# Tuning a nanobody against dynein light chain

A phenylalanine sits among glutamates and lysines on a helical face of dynein light chain, the target of this 114-residue nanobody design. All structures and binding effects here are computed predictions, not measurements, and may be mistaken.

Target sequence: MVADNADMKAAIKSVDMAEAMQEDAVAVARKAMEDFHIEKDIAQHIKKEFDGKYGSTWHCIVGRNFGSFVTHETKHFIYFYLGHVAILLFKTQ

Starting nanobody: QVQLVESGGGLVQVGGSLRLSCVVSGSLSSISVIGWYRQAPGKRREMVADILISSSPTYAGSVKGRFTISRDNAKKTSYLQMNNVKPEDTGVYYCRLLGLSSYWGQGTQVTVSS

Computed backbone of the complex, before any changes:
């Protein structure tokens, strides 16, 4: 089958975000991880898609085993895993 | 819970046109990333076209200029317009929806005859 990577399980660890926006975040991240190999490129793709749909300014970090503490706009924050990859996505301003 | 049903497949002559539809049903608030894939006999399933949340549609090189993906969010439906079809376009066409989970349709057969 073309998608030999079993669809990575999404695990939302922390969230302040509308349900439809959460769906978008995970969907875009799934596609980005299929299309890109480098964590920086994955993060850039996710950020750009969200800026395009929801307006600037979004920030995205992709990696493994990191800590974070950020200030974000109300209802514009999600931290989730796809498999073992952590994805932090939030909006400021 | 969520189901994807393709339709519109069938027999089409080389150079002809065909329109595929993918209807998404079930308890979803919205459609996020949707795409079309195909699998020819003896080949791996390959991406044909997709629509992301904010970007223009993306196409495989082999179909660019001939196929057009679109969607109607109110009807939760994606369309694949196939123009100027070639024998290489023969295969089973699947729609795919990405979200918190990933979903595939059952596929619809397209056969291009000369």
């Amino acid at each position: 089958m073309v998608a030999d990577n079993a669809d990575m399980k999404a695990a939302i660890k922390s969230v302040d975000m509308a349900e439809a926006m959460q769906e978008d975040a995970v969907a875009v991240a799934r596609k980005a991880m299929e299309d890109f190999h480098i964590e920086k490129d994955i993060a850039q793709h996710i950020k750009k898609e969200f800026d395009g749909k929801y307006g600037s300014t979004w920030h995205c970090i992709v990696g493994r085993n990191f800590g974070s503490f950020v200030t974000h706009e109300t209802k514009h924050f999600i931290y989730f895993y796809l498999g073992h990859v952590a994805i932090l996505l939030f909006k400021t301003q | 819970q969520v189901q994807l049903v393709e339709s519109g497949g069938g027999l089409v002559q080389v150079g002809g046109s065909l329109r595929l539809s993918c209807v998404v049903s079930g308890s979803l608030s919205s459609i996020s990333v949707i795409g079309w894939y195909r699998q020819a006999p003896g080949k791996r399933r390959e991406m044909v076209a997709d629509i992301l949340i904010s970007s223009s549609p993306t196409y495989a090189g082999s179909v660019k200029g001939r196929f057009t993906i679109s969607r109607d969010n109110a009807k939760k439906t994606s369309y694949l317009q196939m123009n100027n079809v070639k024998p290489e376009d023969t295969g089973v066409y699947y729609c795919r929806l990405l979200g918190l989970s990933s979903y595939w349709g059952q596929g619809t057969q397209v056969t291009v005859s000369s």

Numbering runs sequentially along each chain rather than following an antibody scheme. Every swap is made in the binder, and each round is compared with the reference, the best design so far.

1. What does Leu98Ile do in CDR3? The leucine rests against target Ala27, Arg30 and Lys31. Predicted binding hardly changes, so the reference stays. Isoleucine meets the same residues, suggesting that either branched hydrocarbon suits this patch.

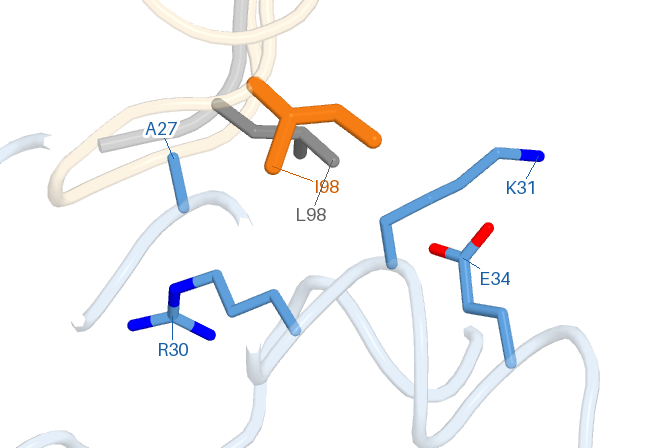
Leu98Ile beside target Ala27, Arg30, Lys31 and Glu34, with the old side chain gray, the new one orange and the target blue. Each close-up shows one of several predicted models, with close polar atoms joined by dashes; a bond that most other predictions lack is treated as absent in the text.

2. How does Ile53Tyr fare in CDR2? The isoleucine nestles among target Asp24, Val28, Glu49, Phe50 and Lys53, and its backbone hydrogen-bonds to Glu49. The swap is predicted to weaken binding sharply and is dropped. No reliable pose emerges, perhaps because the ring is too large for this hollow.

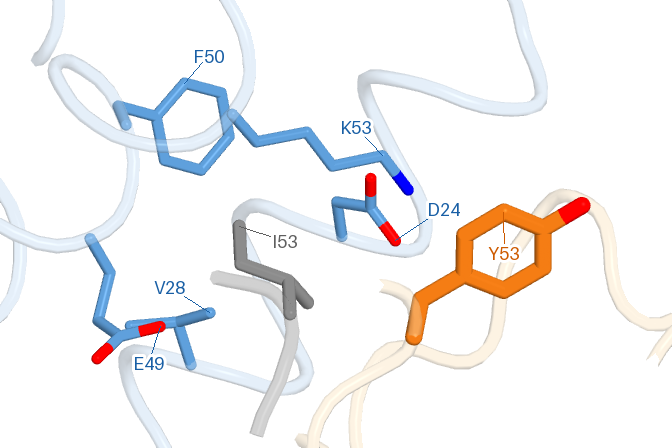
Ile53Tyr overlaid on the reference pose, with target Asp24, Val28, Glu49, Phe50 and Lys53.

3. What about Leu52Asp+Leu100Val? Leu52 leans on target Glu49, while Leu100 covers target Glu23 and Val26 and makes backbone hydrogen bonds to Glu23 and Arg30. A large predicted loss of binding rules the pair out. Its placement on the target is uncertain. Aspartate may repel Glu49, or valine may be too short.

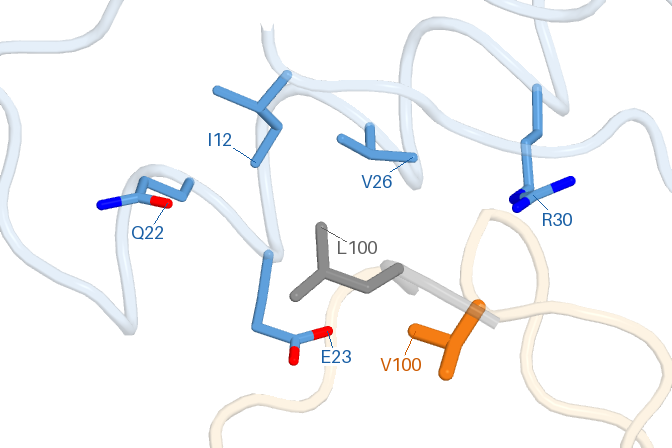
Leu100Val overlaid on the reference pose, with target Glu23, Val26 and Arg30.

4. What happens with Leu52Tyr+Ile53Asp? Both old residues touch target Glu49, and Ile53 also fills the hollow by target Val28 and Phe50. Binding is predicted to weaken greatly, and the reference stands. There is no dependable pose to inspect. A negative charge in a greasy spot flanked by acids is a plausible cause, though the tyrosine may contribute.

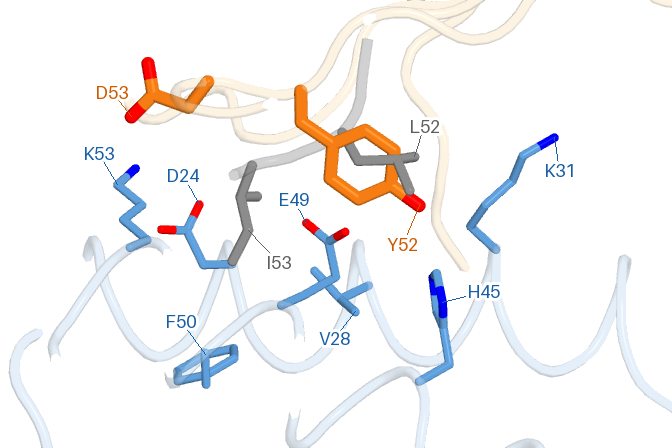
Leu52Tyr+Ile53Asp overlaid on the reference pose, with target Val28, His45, Glu49 and Phe50.

5. Does Ile34Met+Ser55Gly make a difference? Neither old residue, in CDR1 and CDR2 respectively, touches the target consistently. Predicted binding stays level, and the pair is not kept. The replacements also lack steady contacts, which probably explains the result, although binder Ser54 slips off target Gly52.

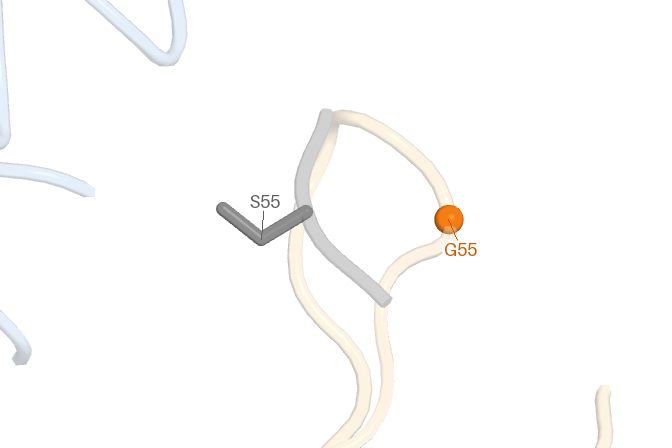
Ser55Gly, with the earlier binder overlaid on the new pose.

6. What comes of Ser32Ala+Asp50Asn? Ser32 in CDR1 hydrogen-bonds to target Asp24, and Asp50 in CDR2 forms a salt bridge with target Lys31. The pair leaves predicted binding about the same and is set aside. Both polar links disappear, but the new residues still lie against the same partners, and binder Ser29 reaches target Ala20. Close fit may matter more here than those bonds.

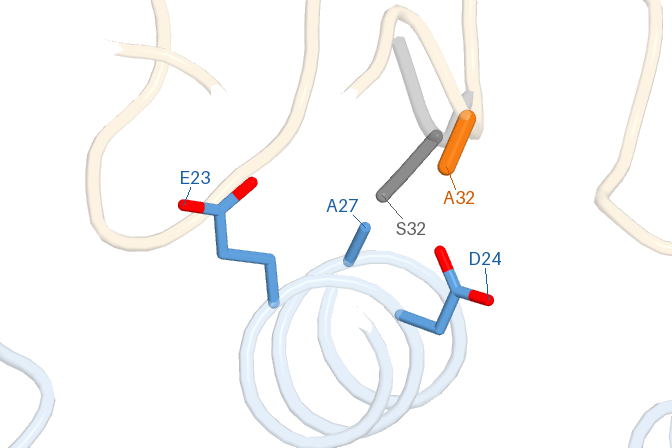
Ser32Ala near target Glu23, Asp24 and Ala27.

7. What does Leu28Ile do in CDR1? The leucine only grazes target Glu23. This swap is predicted to strengthen binding and becomes the reference. Isoleucine is just as peripheral, but neighboring Ser29 now meets target Ala20 and hydrogen-bonds to Glu23 through backbone and side chain. Some packing by binder Ser32 and Leu100 is lost. Branching nearer the backbone may settle the loop into a better position.

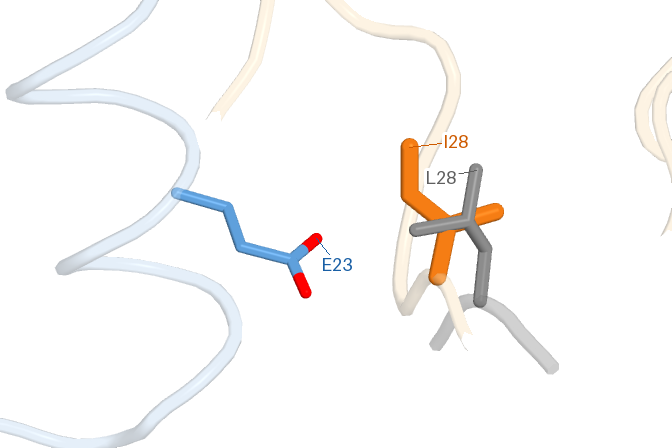
Leu28Ile beside target Glu23.

8. How about Ser102Asp in CDR3? This serine bonded to target Asp7 at the start but has no steady partner in the current reference. The prediction shows little change in binding, so serine stays. Aspartate finds no partner either, and its charge probably just faces water.

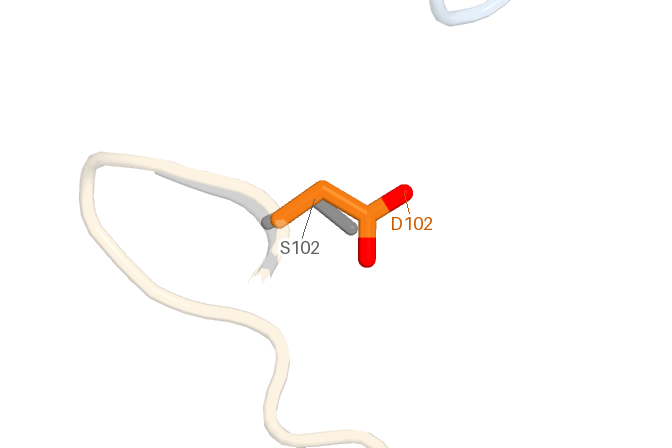
Ser102Asp, with no target residue close enough to draw.

9. Where does Ser30Thr+Gly99Leu lead? Ser30 brushes target Glu23 and Asp24, while the Gly99 backbone hydrogen-bonds to target Arg30. Together they are predicted to weaken binding and are discarded. Those contacts persist and binder Ser32 regains its packing on Asp24, but binder Ser29 loses its backbone bond to Glu23. Extra bulk at either position might nudge the loops.

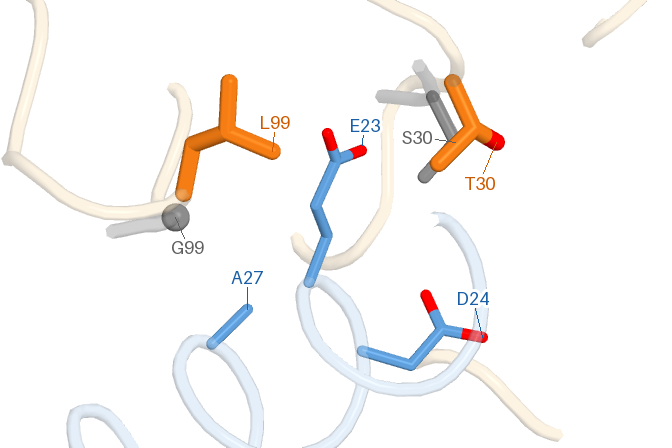
Ser30Thr+Gly99Leu near target Glu23, Asp24 and Ala27.

10. What follows from Ser32Gly? The serine hydrogen-bonds to target Asp24. Binding is predicted to weaken markedly, leaving the reference in place. Glycine makes no lasting contact, the pose shifts, and binder Ser29 lets go of target Ala20 and Glu23. Since alanine was tolerated in round 6, lost packing or a floppier loop seems a likelier cause than the missing hydroxyl alone.

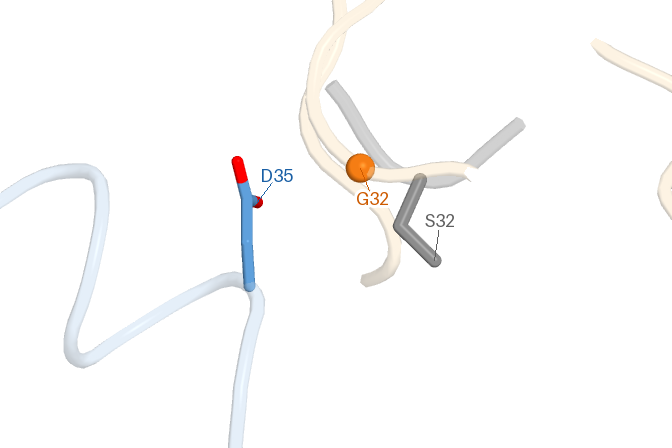
Ser32Gly and target Asp35, with the earlier binder overlaid on the new pose.

11. What is the effect of Ser30Asp+Ser54Asn? Ser30 skims target Glu23 and Asp24. Ser54, in CDR2, hydrogen-bonds to the side chain and backbone of target Glu49 and lies against Gly52 and Lys53. Predicted binding falls steeply, and the pair is dropped. The nanobody shifts, Asn54 scarcely reaches Glu49, and binder Ser29 loses its hold. Asparagine may be too large, or the new aspartate may be repelled by the target's acids.

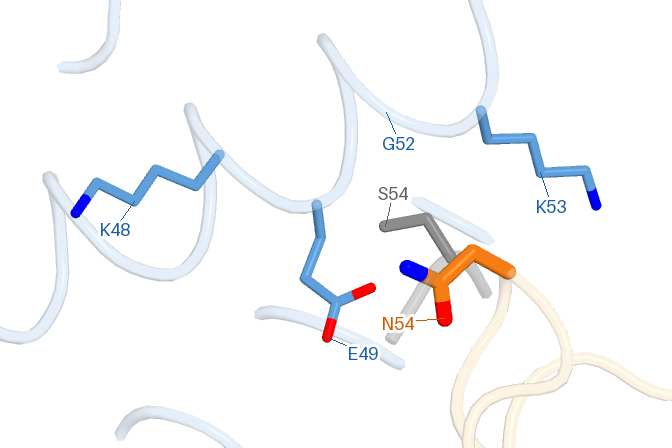
Ser54Asn near target Lys48, Glu49, Gly52 and Lys53.

12. What does Gly99Ser do in CDR3? The glycine's backbone bonds to target Arg30. Serine is predicted to strengthen binding and joins the reference. That bond remains, binder Leu100 returns to target Glu23, and binder Ser102 hydrogen-bonds to the backbone of target Ala6. A small side chain may steady the loop without the bulk of the leucine in round 9.

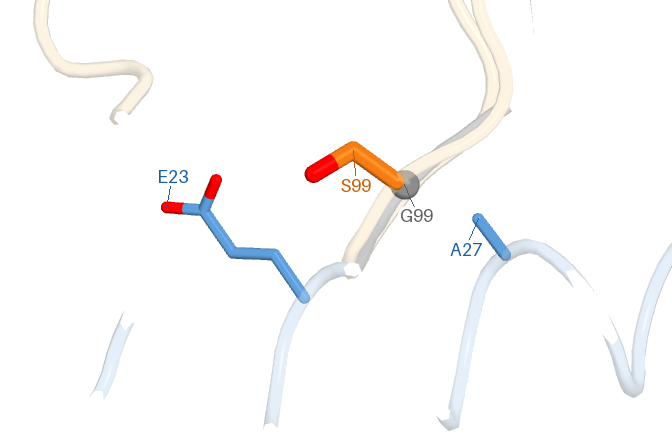
Gly99Ser near target Glu23 and Ala27.

13. How does Ile53Gln compare? Isoleucine occupies the hollow lined by target Asp24, Val28, Glu49, Phe50 and Lys53. The swap is predicted to weaken binding severely and is not kept. Glutamine hydrogen-bonds to Lys53 but gives up the rest, and binder Ser55 and Ser102 lose backbone-mediated bonds to the target. As the tyrosine and aspartate variants also suggest, this spot seems to need a compact, nonpolar side chain.

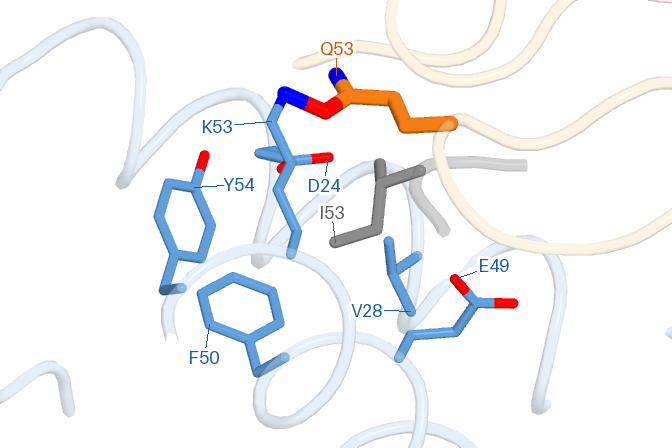
Ile53Gln among target Asp24, Val28, Glu49, Phe50 and Lys53.

14. Does Ile31Leu+Ser101Gln change anything? Ile31 in CDR1 has no consistent target contact, and Ser101 in CDR3 sits at the fringe of target Arg30. The pair is predicted to strengthen binding and becomes the reference. Contacts are essentially unchanged, so they do not explain the gain, and neither swap can be credited alone.

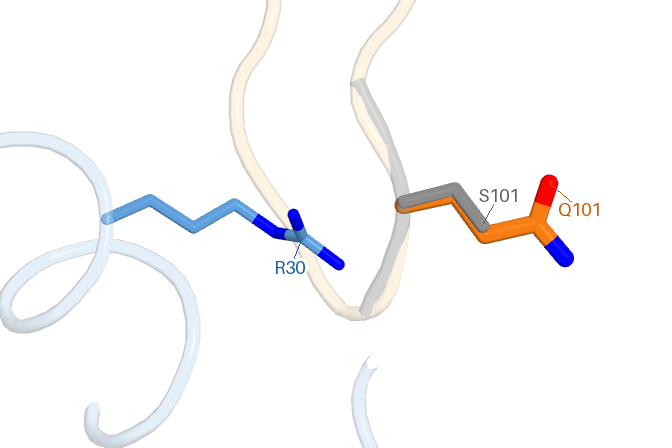
Ser101Gln beside target Arg30.

15. What happens with Ser54Leu? The serine hydrogen-bonds to target Glu49 and fits against Gly52 and Lys53. Much weaker binding is predicted, so serine stays. Leucine retains the backbone bond and touches Gly52, but the hydroxyl's bonds vanish, and binder Leu52 and Ile53 no longer press on Glu49. Read alongside round 11, this suggests a need for a small hydrogen-bond donor.

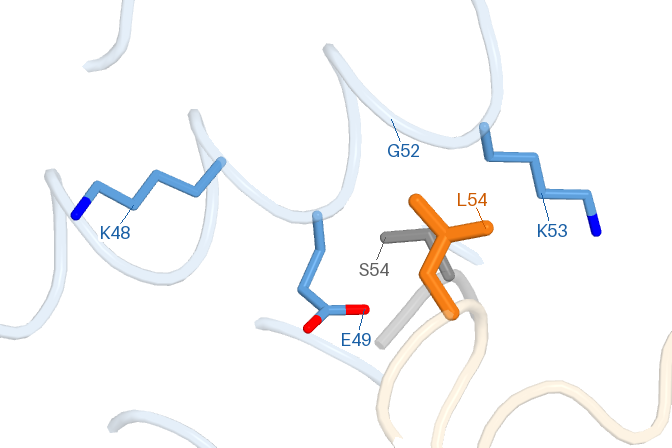
Ser54Leu near target Lys48, Glu49, Gly52 and Lys53.

16. How does Ser32Leu+Ser99Thr fare? Ser32 touches and hydrogen-bonds to target Asp24, while the Ser99 backbone bonds to target Arg30. The pair is predicted to weaken binding substantially and is discarded. Leucine spreads across target Glu23, Asp24 and Ala27, but both hydrogen bonds go, binder Ser29 and Ser54 loosen, and binder Asp50 ends up near the like charge of target Asp35. Either larger residue might be prying the interface out of alignment.

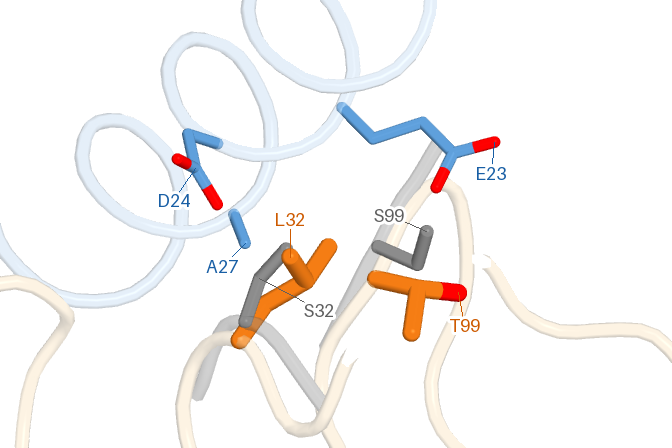
Ser32Leu+Ser99Thr near target Glu23, Asp24 and Ala27.

The best design is the reference from round 14, carrying Leu28Ile+Ile31Leu+Gly99Ser+Ser101Gln. It has a confidently modelled interface and is predicted to bind far more strongly than the start.

Final nanobody: QVQLVESGGGLVQVGGSLRLSCVVSGSISSLSVIGWYRQAPGKRREMVADILISSSPTYAGSVKGRFTISRDNAKKTSYLQMNNVKPEDTGVYYCRLLSLQSYWGQGTQVTVSS

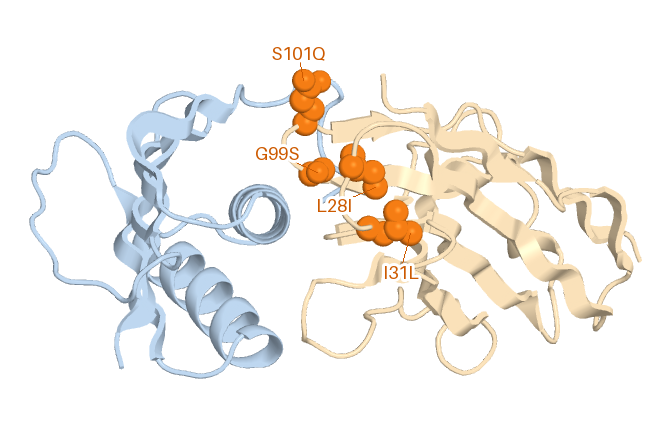
The final complex, with the target pale blue, the binder pale orange and side chains that differ from the start as orange spheres.

So what does this target want? The predictions favor a compact hydrophobic residue at binder position 53, filling the hollow by target Val28 and Phe50, with a serine at 54 bonding to target Glu49. Binder Val33, Leu52, Leu98 and Leu100 supply the surrounding packing, and isoleucine serves equally at 98.

Small side chains are favored along the target helix running from Ala20 to Arg30: binder Ser29 at Glu23, Ser32 at Asp24 and Ser99 at Arg30. Binder Asp50 and Arg96 pair with target Lys31 and Glu34, though the Asp50 bridge appears dispensable.

The predictions argue against aromatic or polar residues at binder position 53, larger ones at 54 and glycine at 32. Less certainly, because the evidence comes from paired swaps, they discourage bulk at 32 or 99 and acids facing the target's acids. The favored swaps are all modest ones around the main contacts, leaving the hydrophobic center intact.